The target is an antibiotic biosynthesis monooxygenase from Alphaproteobacteria.

Target sequence: MSKHALFLHHRTKPGARDAVQQVWQKHMQPAIEANEGHEVYVYSFGIGPDTICAFQVYGSAEDANAFLKIPAYLAYELEVAPLLDGPPHVEVLRPQWIKGKSFAQPGPVKL

Starting antibody Fv, numbered sequentially along each chain: VH: EVQLVESGGGLVQPGGSLRLSCAASEFTLSMHRMSWVRQAPGKGLEWVSVILLTGFTDYADSVKGRFTISRDSSKNTLYLQMNSLRAEDTAVYYCARSGTFGPLQYWGQGTLVTVSS VL: DIQMTQPPSPLFASVGDRVTITCRASQSISNYLAWYQQKPGKAPKLLIYKASNLQSGVPSRFSGSGSETEFTLTISSLQPDDFATYYCQQYYYVPSTFGQGTKVEIK

In silico complex, binder last:
């Protein structure tokens, strides 16, 4: 039972990054919160203004593939596509070593 | 205007292979959800395959393991590789692009595949 | 897979009739339902998306309604150009699926 990770990268159209996040909050955030197959999910803005990355860890490749087929993901893709400046970059990863702390609850990062 | 032109159909024996092409113009193919839909003579529409913006693909059970959807961004072209063809695969094959709201808004003219001994 | 069921073909009608075609999904698909019109030798044409939204360029005599599992395409006053086959499609799930089609024929 190997862990399975995805690195997902969006290049957004200029000025569209907050709108992409709103689409993600509408469709993806509830589905991610409900998905027992996610072991880690980190939603990040790039340092530049037009990039978003999502790093995800699953217990298995099967769990990752199942999540990419859910209705929430399909709806997200349709709504986000006109806001992107190119197709998403997706890299499939096999984790070799992990360190982390427990987080209290899923939620926004406090600055 | 958005345009989709299928090619590569023809007559093939059972067990054979064909590769269909769909040339896209007036849009960037990799920025849209693309599908193949087929219609056997005198029959209804059957969804065959999809490729998502991420490159994730899926297939109807009737073709899974035999057909492969792919795209080439440098040629702005969608492909359907069809292997181990059967008589029931005989159909007109349409290339279709989803609109911004999800349904198949743009269709090519179709290309006929005939699988006959 | 989600089964989409339409009434048997053909459905006979006269010019001027109000025509309704139903489509039933085997499980909820929210409102992610499309209607297509197809004439012999032509590719399908999108009429309705998200159950009730009229595609640009489609005459206003076409309308759609329903949600979850029960959907209806209505032609308020059938015109000669409307004799064709109509398909519903769910695009909520992958694999996507079509109904078997309902052919509208002259009475």
């Amino acid at each position: 039972m190997s862990k399975h990770a995805l690195f997902l990268h969006h290049r957004t159209k200029p000025g569209a990054r907050d709108a992409v996040q709103q689409v993600w909050q509408k469709h993806m955030q509830p589905a991610i919160e409900a998905n027992e197959g996610h072991e880690v999910y980190v939603y990040s803005f790039g340092i530049g203004p037009d990039t978003i990355c999502a790093f995800q860890v699953y217990g298995s490749a099967e769990d990752a593939n199942a999540f990419l087929k859910i209705p929430a993901y399909l709806a997200y893709e349709l709504e986000v596509a006109p806001l992107l400046d190119g197709p998403p970059h997706v890299e499939v990863l096999r984790p070799q070593w992990i360190k982390g702390k427990s987080f209290a609850q899923p939620g926004p990062v406090k600055l | 205007e958005v345009q989709l032109v299928e090619s590569g159909g023809g007559l093939v024996q059972p067990g054979g292979s064909l590769r269909l092409s769909c040339a896209a113009s007036e849009f960037t193919l990799s920025m849209h959800r693309m599908s193949w839909v087929r219609q056997a003579p005198g029959k209804g529409l059957e969804w065959v395959s999809v490729i998502l913006l991420t490159g994730f693909t899926d297939y109807a059970d009737s073709v899974k393991g035999r057909f492969t959807i792919s795209r080439d961004s440098s040629k702005n072209t969608l492909y359907l590789q069809m292997n181990s063809l059967r008589a029931e695969d005989t159909a007109v094959y349409y290339c279709a692009r989803s609109g911004t709201f999800g349904p198949l808004q743009y269709w090519g003219q179709g290309t006929l595949v005939t699988v006959s001994s | 897979d989600i089964q989409m069921t339409q009434p048997p073909s053909p459905l006979f009608a006269s010019v001027g009739d109000r025509v309704t075609i139903t489509c039933r999904a085997s499980q909820s698909i929210s409102n992610y339902l499309a209607w297509y019109q197809q004439k012999p030798g032509k590719a399908p044409k999108l009429l309705i998306y998200k159950a009730s939204n009229l595609q640009s360029g489609v005459p206003s005599r076409f309308s759609g309604s329903g949600s979850e599992t029960e959907f209806t395409l209505t032609i308020s006053s059938l015109q000669p150009d409307d004799f064709a086959t109509y398909y519903c499609q769910q695009y909520y799930y992958v694999p996507s699926t079509f109904g078997q089609g309902t052919k509208v024929e002259i009475k």

Every structure and effect described here is a computed prediction, and none has been confirmed by experiment.

Predicted binding strength for the VH Met31Val variant seems far lower than for the starting design, which remains the baseline. Met31, in CDR-H1, rests against the target's loop residues Gly86 and Pro87. Valine touches the same pair, and VH Thr54 even gains a hydrogen bond to target Tyr73, so the contacts do not explain the drop. A long, flexible methionine may simply fit this loop better than a short, branched side chain.

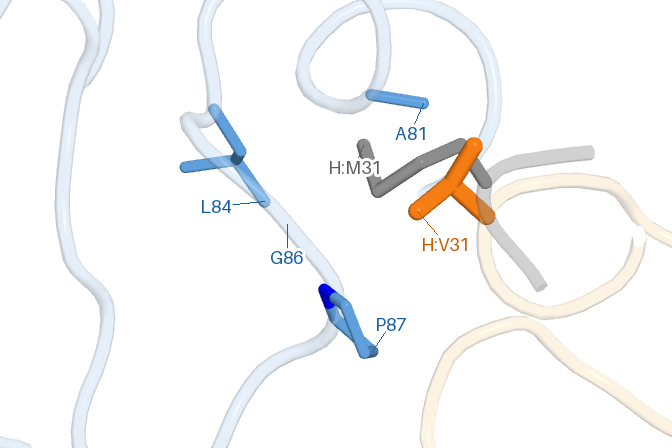
VH Met31Val is shown near target Gly86 and Pro87, with the old side chain in gray, the new one in orange and the target's residues in blue. Dashes in these pictures mark polar contacts in a single prediction; the discussion ignores those that don't recur across predictions.

For VH Leu53Lys, the predicted direction of binding is sharply downward. In the baseline, this CDR-H2 leucine lies against target Glu77, Ala81 and Pro88, and its backbone forms a hydrogen bond with Glu77. Lysine might seem a natural partner for the glutamate, but the variant cannot be placed reliably on the target. The likely problem is a charge in a spot that suits a compact hydrophobic group.

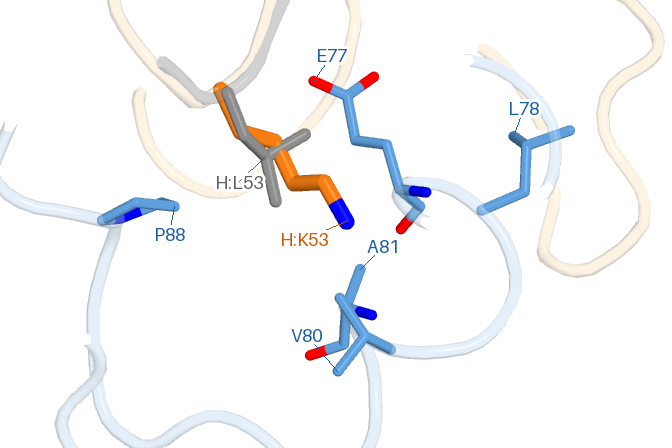
VH Leu53Lys is overlaid on the baseline's pose, beside target Glu77, Ala81 and Pro88.

I'd call the combination of VH Leu52Asp, Thr54Ile and Asp58Gln with VL Val94Phe a heavy loser for predicted binding. In the baseline, VH Leu52 meets target Tyr73, Leu74 and Glu77, while VH Thr54 meets Pro88 and Val90. VH Asp58 makes a salt bridge with target Lys69, and VL Val94 touches Leu74. The variant has no dependable binding mode. An aspartate close to Glu77 and the removal of Lys69's acidic partner are both plausible costs, but neither is isolated.

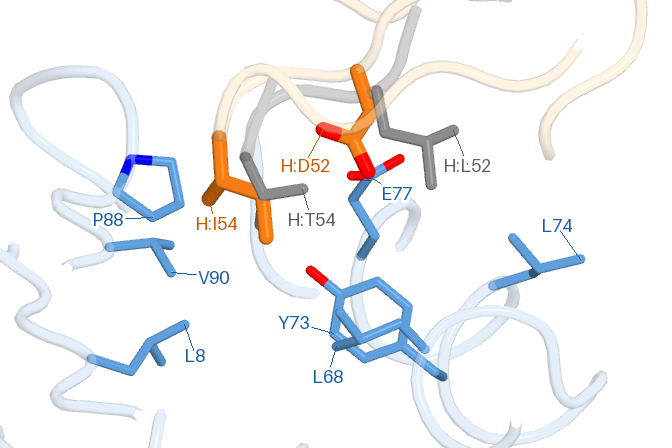
VH Thr54Ile and Leu52Asp are overlaid on the baseline's pose, among target Tyr73, Leu74, Glu77, Pro88 and Val90.

The VH Leu53Tyr variant seems far weaker than the baseline in modelled binding. Its placement is too uncertain to say what replaces leucine's contacts with target Glu77, Ala81 and Pro88. Tyrosine offers plenty of nonpolar surface, so this result, together with the lysine one, suggests that size and shape matter here as well as hydrophobicity.

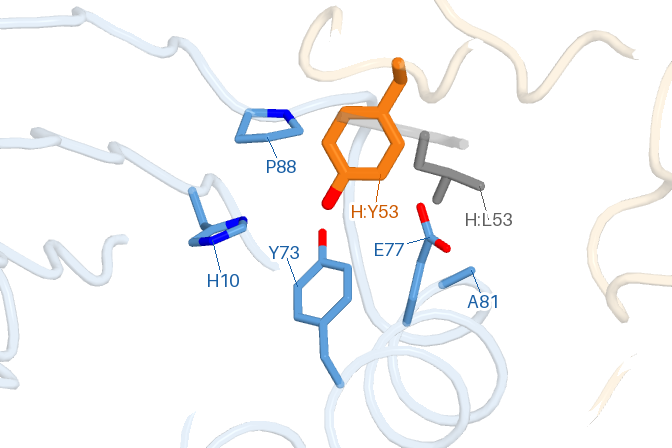
VH Leu53Tyr is shown with target Tyr73, Glu77, Ala81 and Pro88.

With VH Thr100Lys, predicted binding moves upward, and the variant becomes the baseline. This CDR-H3 position only grazes target Leu78, whether it holds threonine or lysine, so direct contacts do not account for the gain. An effect on loop conformation or long-range electrostatics is possible, but that is conjecture.

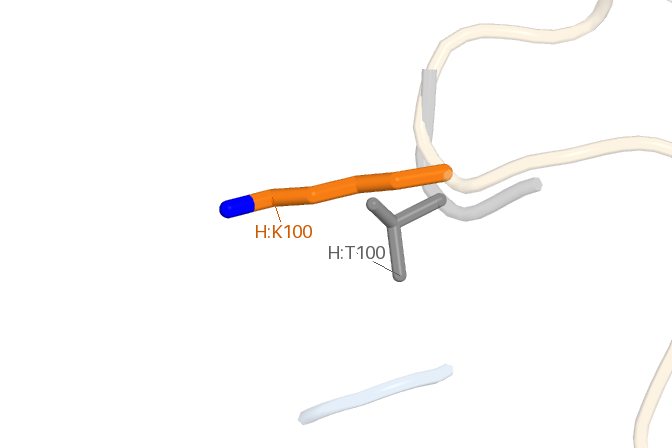
VH Thr100Lys is shown alone, as no target residue is close enough to be drawn.

I'd rate VH Phe56Glu, Gly99Tyr and Gly102Leu with VL Tyr93His a major loss for predicted binding. In the current baseline, VH Phe56 brushes target Asn65, both CDR-H3 glycines sit at the fringe of Leu78, and VL Tyr93 leans on Pro71. No trustworthy arrangement emerges for the variant. Large side chains in place of glycines could crowd the interface or reshape the loop, though any of the changes may be responsible.

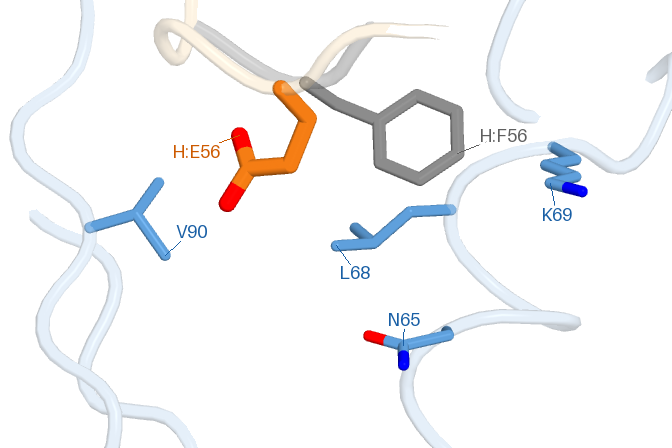
VH Phe56Glu is overlaid on the baseline's pose, near target Asn65, Leu68 and Lys69.

Computed binding strength for VH Phe56Pro and Asp58Ser with VL Tyr92Ile and Tyr93Phe seems far below the baseline's. The changes reach the light contact of VH Phe56 with target Asn65, the salt bridge from VH Asp58 to Lys69, and both CDR-L3 tyrosines that cover Pro71. Where the variant would sit is unresolved. Serine cannot form the salt bridge, and proline could distort the CDR-H2 backbone, but their effects cannot be separated from those of the VL changes.

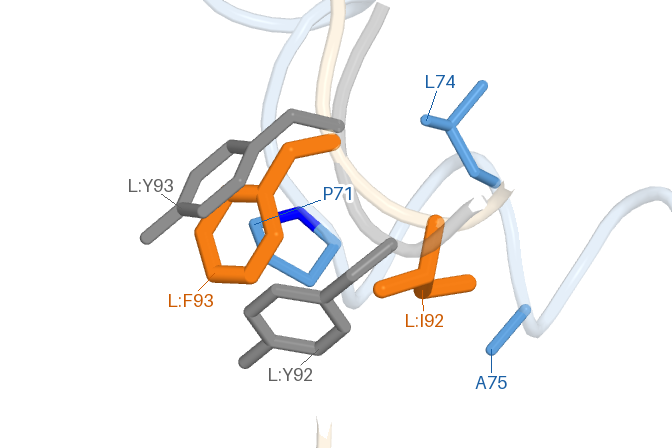
VL Tyr92Ile and Tyr93Phe are shown with target Pro71, Leu74 and Ala75.

For VH Ser30Trp, Arg33Tyr, Thr54Ser and Gly102Trp together, the predicted direction is steeply downward. In VH, Trp30 extends serine's contact with target Pro87 to Gly86 and Pro88, and Trp102 reaches Leu74. Ser54 trades threonine's nonpolar contacts for hydrogen bonds to Tyr73 and Glu77. Tyr33 keeps arginine's hydrogen bond to the Leu74 backbone, but offers Glu77 a hydrogen bond in place of a salt bridge.

Meanwhile, VH Met31 shifts from the target's Gly86 and Pro87 to Ala81 and Pro82, and VH Leu52 loses touch with Glu77. The new contacts apparently do not repay the loss of the original arrangement, although no single change can be blamed.

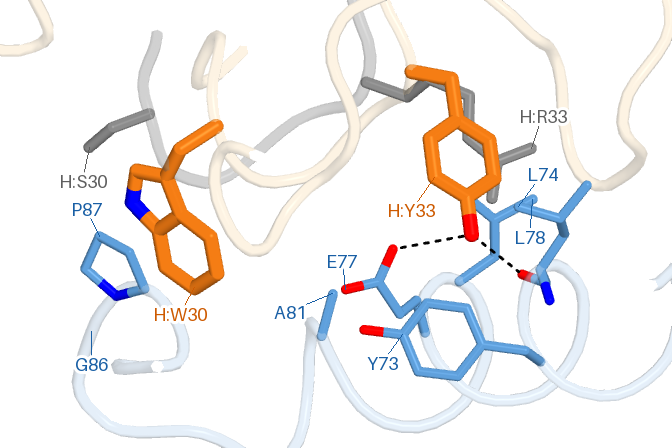
VH Arg33Tyr and Ser30Trp are shown with target Leu74, Glu77, Leu78, Gly86 and Pro87.

I'd call VH Thr54Ile neutral for predicted binding, and it is not adopted at this stage. Isoleucine keeps threonine's contacts with target Tyr73, Pro88 and Val90 and adds Leu68, while VH Phe56 settles against Asn65. This largely nonpolar patch seems to accept either branched side chain. The result also makes Thr54Ile an unlikely sole cause of the earlier loss in the variant carrying VH Leu52Asp.

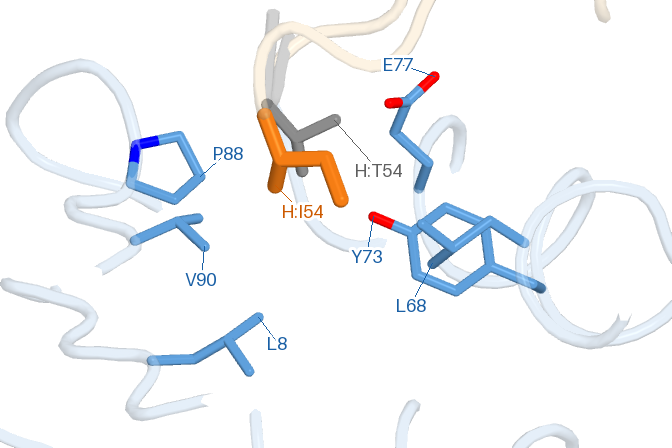
VH Thr54Ile is shown among target Leu68, Tyr73, Pro88 and Val90.

Predicted binding strength for the VL Tyr93Asp variant seems level with the baseline, which stays unchanged. Aspartate touches target Pro71 as tyrosine does. Elsewhere, VH Phe56 closes on target Asn65 and VH Leu52 slips off Glu77. Since a small acid can stand in for an aromatic ring, the ring at this position probably contributes little.

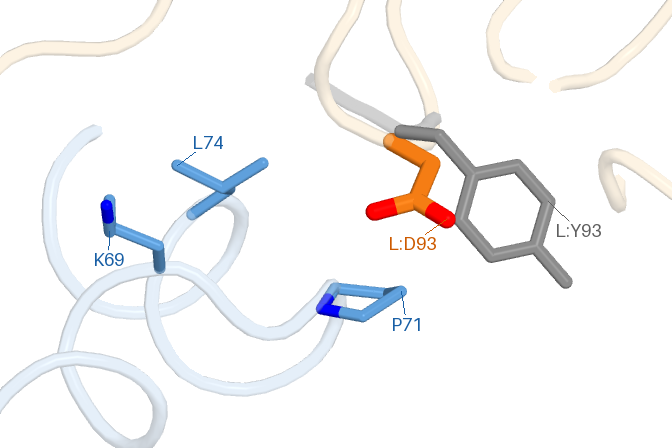
VL Tyr93Asp is shown with target Lys69, Pro71 and Leu74.

Combining VH Ser30Asn, Leu53Ser, Phe56Val and Gly99Asp sends predicted binding far downward. In VH, Asn30 still meets target Pro87, Asp99 stays marginal to Leu78, and Val56 lies against Leu68 and Lys69 instead of brushing Asn65. Ser53 keeps the backbone hydrogen bond to Glu77 and adds a side-chain one, but gives up leucine's packing against Glu77, Ala81 and Pro88. That loss is a reasonable suspect given the other results at VH position 53, though it is not tested alone here.

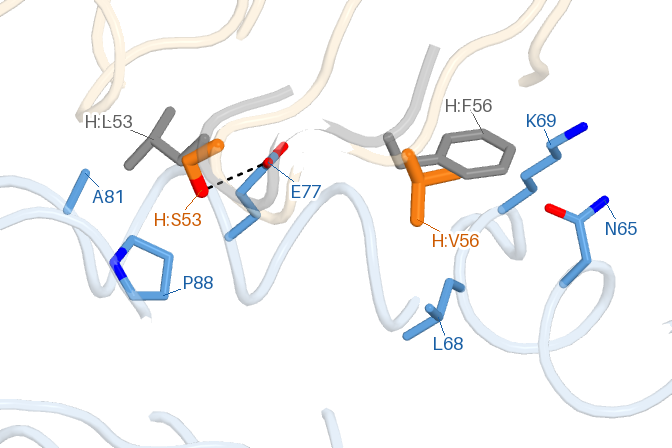
VH Leu53Ser and Phe56Val are shown with target Leu68, Lys69, Glu77, Ala81 and Pro88.

I'd call VH Arg33Val a loser by a wide margin for modelled binding. The CDR-H1 arginine forms a salt bridge with target Glu77, donates a hydrogen bond to the Leu74 backbone, and lies along Leu74 and Leu78. Valine keeps only the nonpolar contacts. VH Leu52 and VL Val94 also lose hold of Leu74, and a new hydrogen bond from VH Thr54 to Glu77 does not compensate. Both this variant and the one carrying Arg33Tyr lack the salt bridge, which suggests that the charge helps anchor the antibody on this helix.

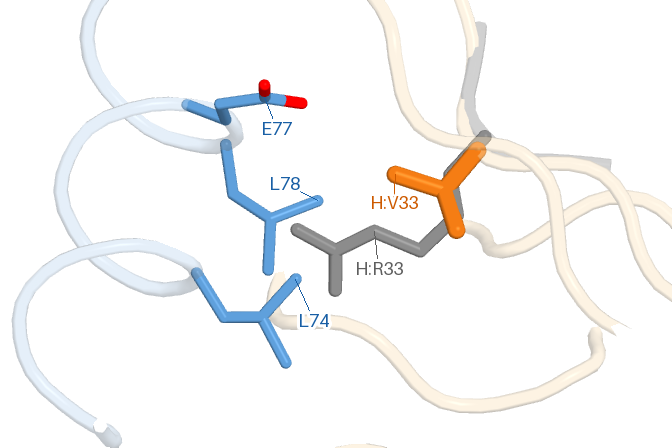
VH Arg33Val is shown with target Leu74, Glu77 and Leu78.

Binding strength for the VH Leu53Ala variant is predicted to be much lower than for the baseline. The variant finds no convincing position on the target, and a methyl group is probably too small to span Glu77, Ala81 and Pro88 as leucine does. With smaller, bulkier and charged replacements all faring badly, this site appears to need a closely fitting aliphatic side chain.

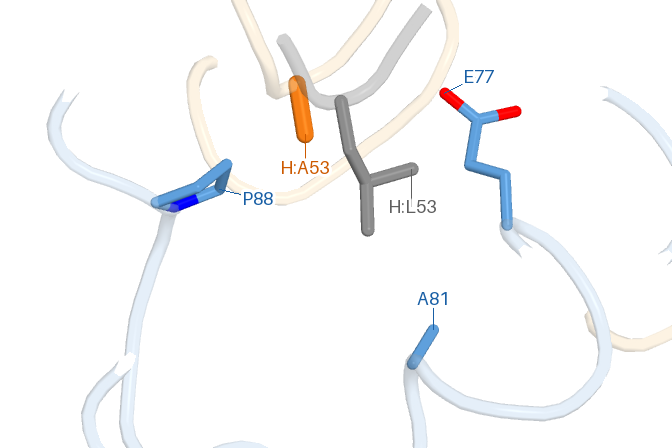
VH Leu53Ala is shown with target Glu77, Ala81 and Pro88.

For VH Thr54Ile and Pro103Glu with VL Tyr93Val and Val94Ala, the predicted direction is upward, and all these changes enter the baseline. VH Ile54 keeps target Pro88 and Val90 and exchanges Tyr73 for Leu68. VH position 103, in CDR-H3, has no consistent target contact before or after, and VL Val93 still meets Pro71. VL Ala94 leaves valine's contact with Leu74 to lie against Lys69, forming a hydrogen bond between the two backbones. VH Phe56 gains firmer contact with Asn65, while VH Leu53 loses Pro88.

The smaller alanine may let CDR-L3 approach closely enough for that backbone bond. The gain can only be assigned to the whole set, however, and Thr54Ile alone makes no clear difference.

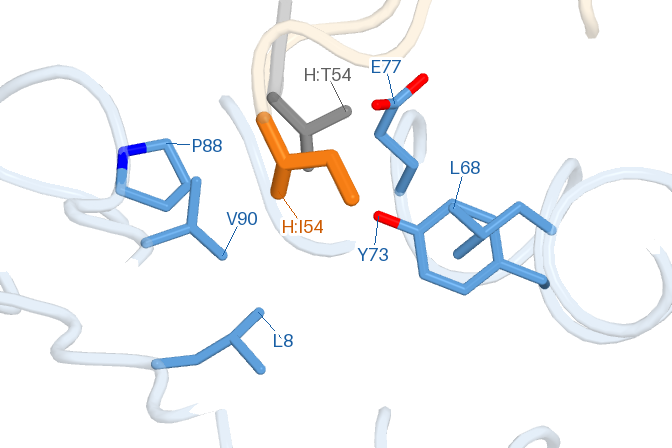
VH Thr54Ile is shown with target Leu68, Tyr73, Pro88 and Val90.

I'd count VH Ser30Val, Phe56Met, Gly99Pro and Lys100His as a large loss for predicted binding. In VH, Val30 presses more closely on target Pro87 than serine does, and Leu53 regains Pro88. Met56 keeps Leu68 but loses Asn65, Pro99 drifts from Leu78, and His100 only skims Leu78, as lysine does. VH Leu52 also comes away from target Tyr73 and Leu74. That loosening on the helix may matter, as may giving up the favorable Lys100, but the causes are entangled.

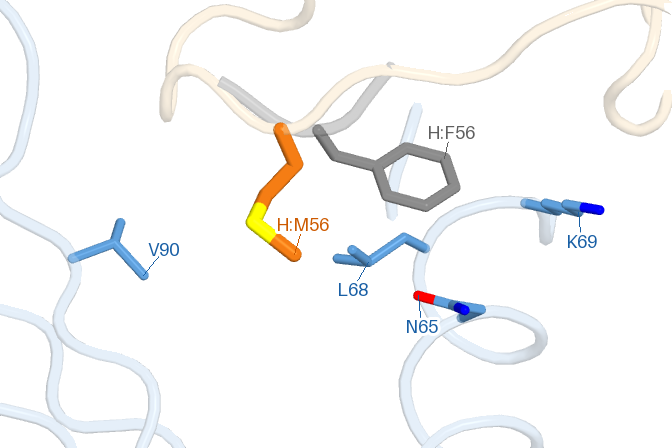
VH Phe56Met is shown with target Asn65, Leu68 and Lys69.

Expected binding strength for the VL Tyr92Leu variant seems lower than for the baseline, so tyrosine stays. Both side chains touch target Pro71, and the contacts alone do not explain the decline. Aromatic rings often stack well against proline, and leucine may be a poorer substitute for that flat face.

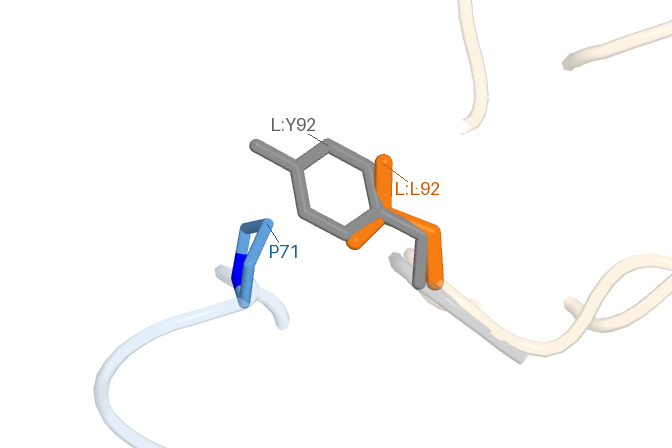
VL Tyr92Leu is shown beside target Pro71.

The best design overall carries VH Thr54Ile, Thr100Lys and Pro103Glu with VL Tyr93Val and Val94Ala. It is predicted to bind far better than the starting design, and its interface is modelled with confidence.

Final sequence: VH: EVQLVESGGGLVQPGGSLRLSCAASEFTLSMHRMSWVRQAPGKGLEWVSVILLIGFTDYADSVKGRFTISRDSSKNTLYLQMNSLRAEDTAVYYCARSGKFGELQYWGQGTLVTVSS VL: DIQMTQPPSPLFASVGDRVTITCRASQSISNYLAWYQQKPGKAPKLLIYKASNLQSGVPSRFSGSGSETEFTLTISSLQPDDFATYYCQQYYVAPSTFGQGTKVEIK

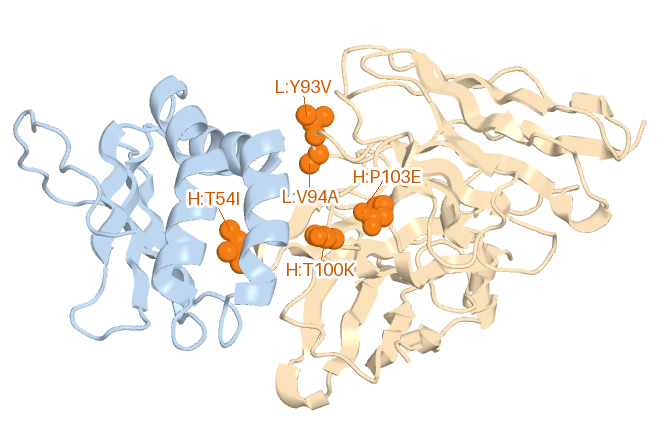
The whole final complex is shown with the target in pale blue, the antibody in pale orange and the side chains that differ from the start as orange spheres.

The predictions favor a binder that grips the target's helical surface around Leu74 and Glu77 with arginine at VH 33 and leucine at VH 53, alongside VH Leu52. They favor methionine at VH 31 against the Gly86 and Pro87 loop, and tyrosine at VL 92 against Pro71. Lysine is preferred to threonine at VH 100, for reasons the contacts do not reveal. The best design also engages target Lys69 through the VH Asp58 salt bridge and the backbone of VL Ala94, and covers Asn65 and Leu68 with VH Phe56, though none of these positions is tested alone.

There is latitude at VH 54, which takes threonine or isoleucine, and at VL 93, which tolerates much smaller side chains than tyrosine. The predictions argue against removing the charge at VH 33, altering the size or polarity of VH 53, and shortening VH 31 to valine. Replacing VH Gly99 or Gly102 also calls for caution, although that evidence comes only from combined changes. On this target, added contacts are not predicted to make up for the loss of these anchoring side chains.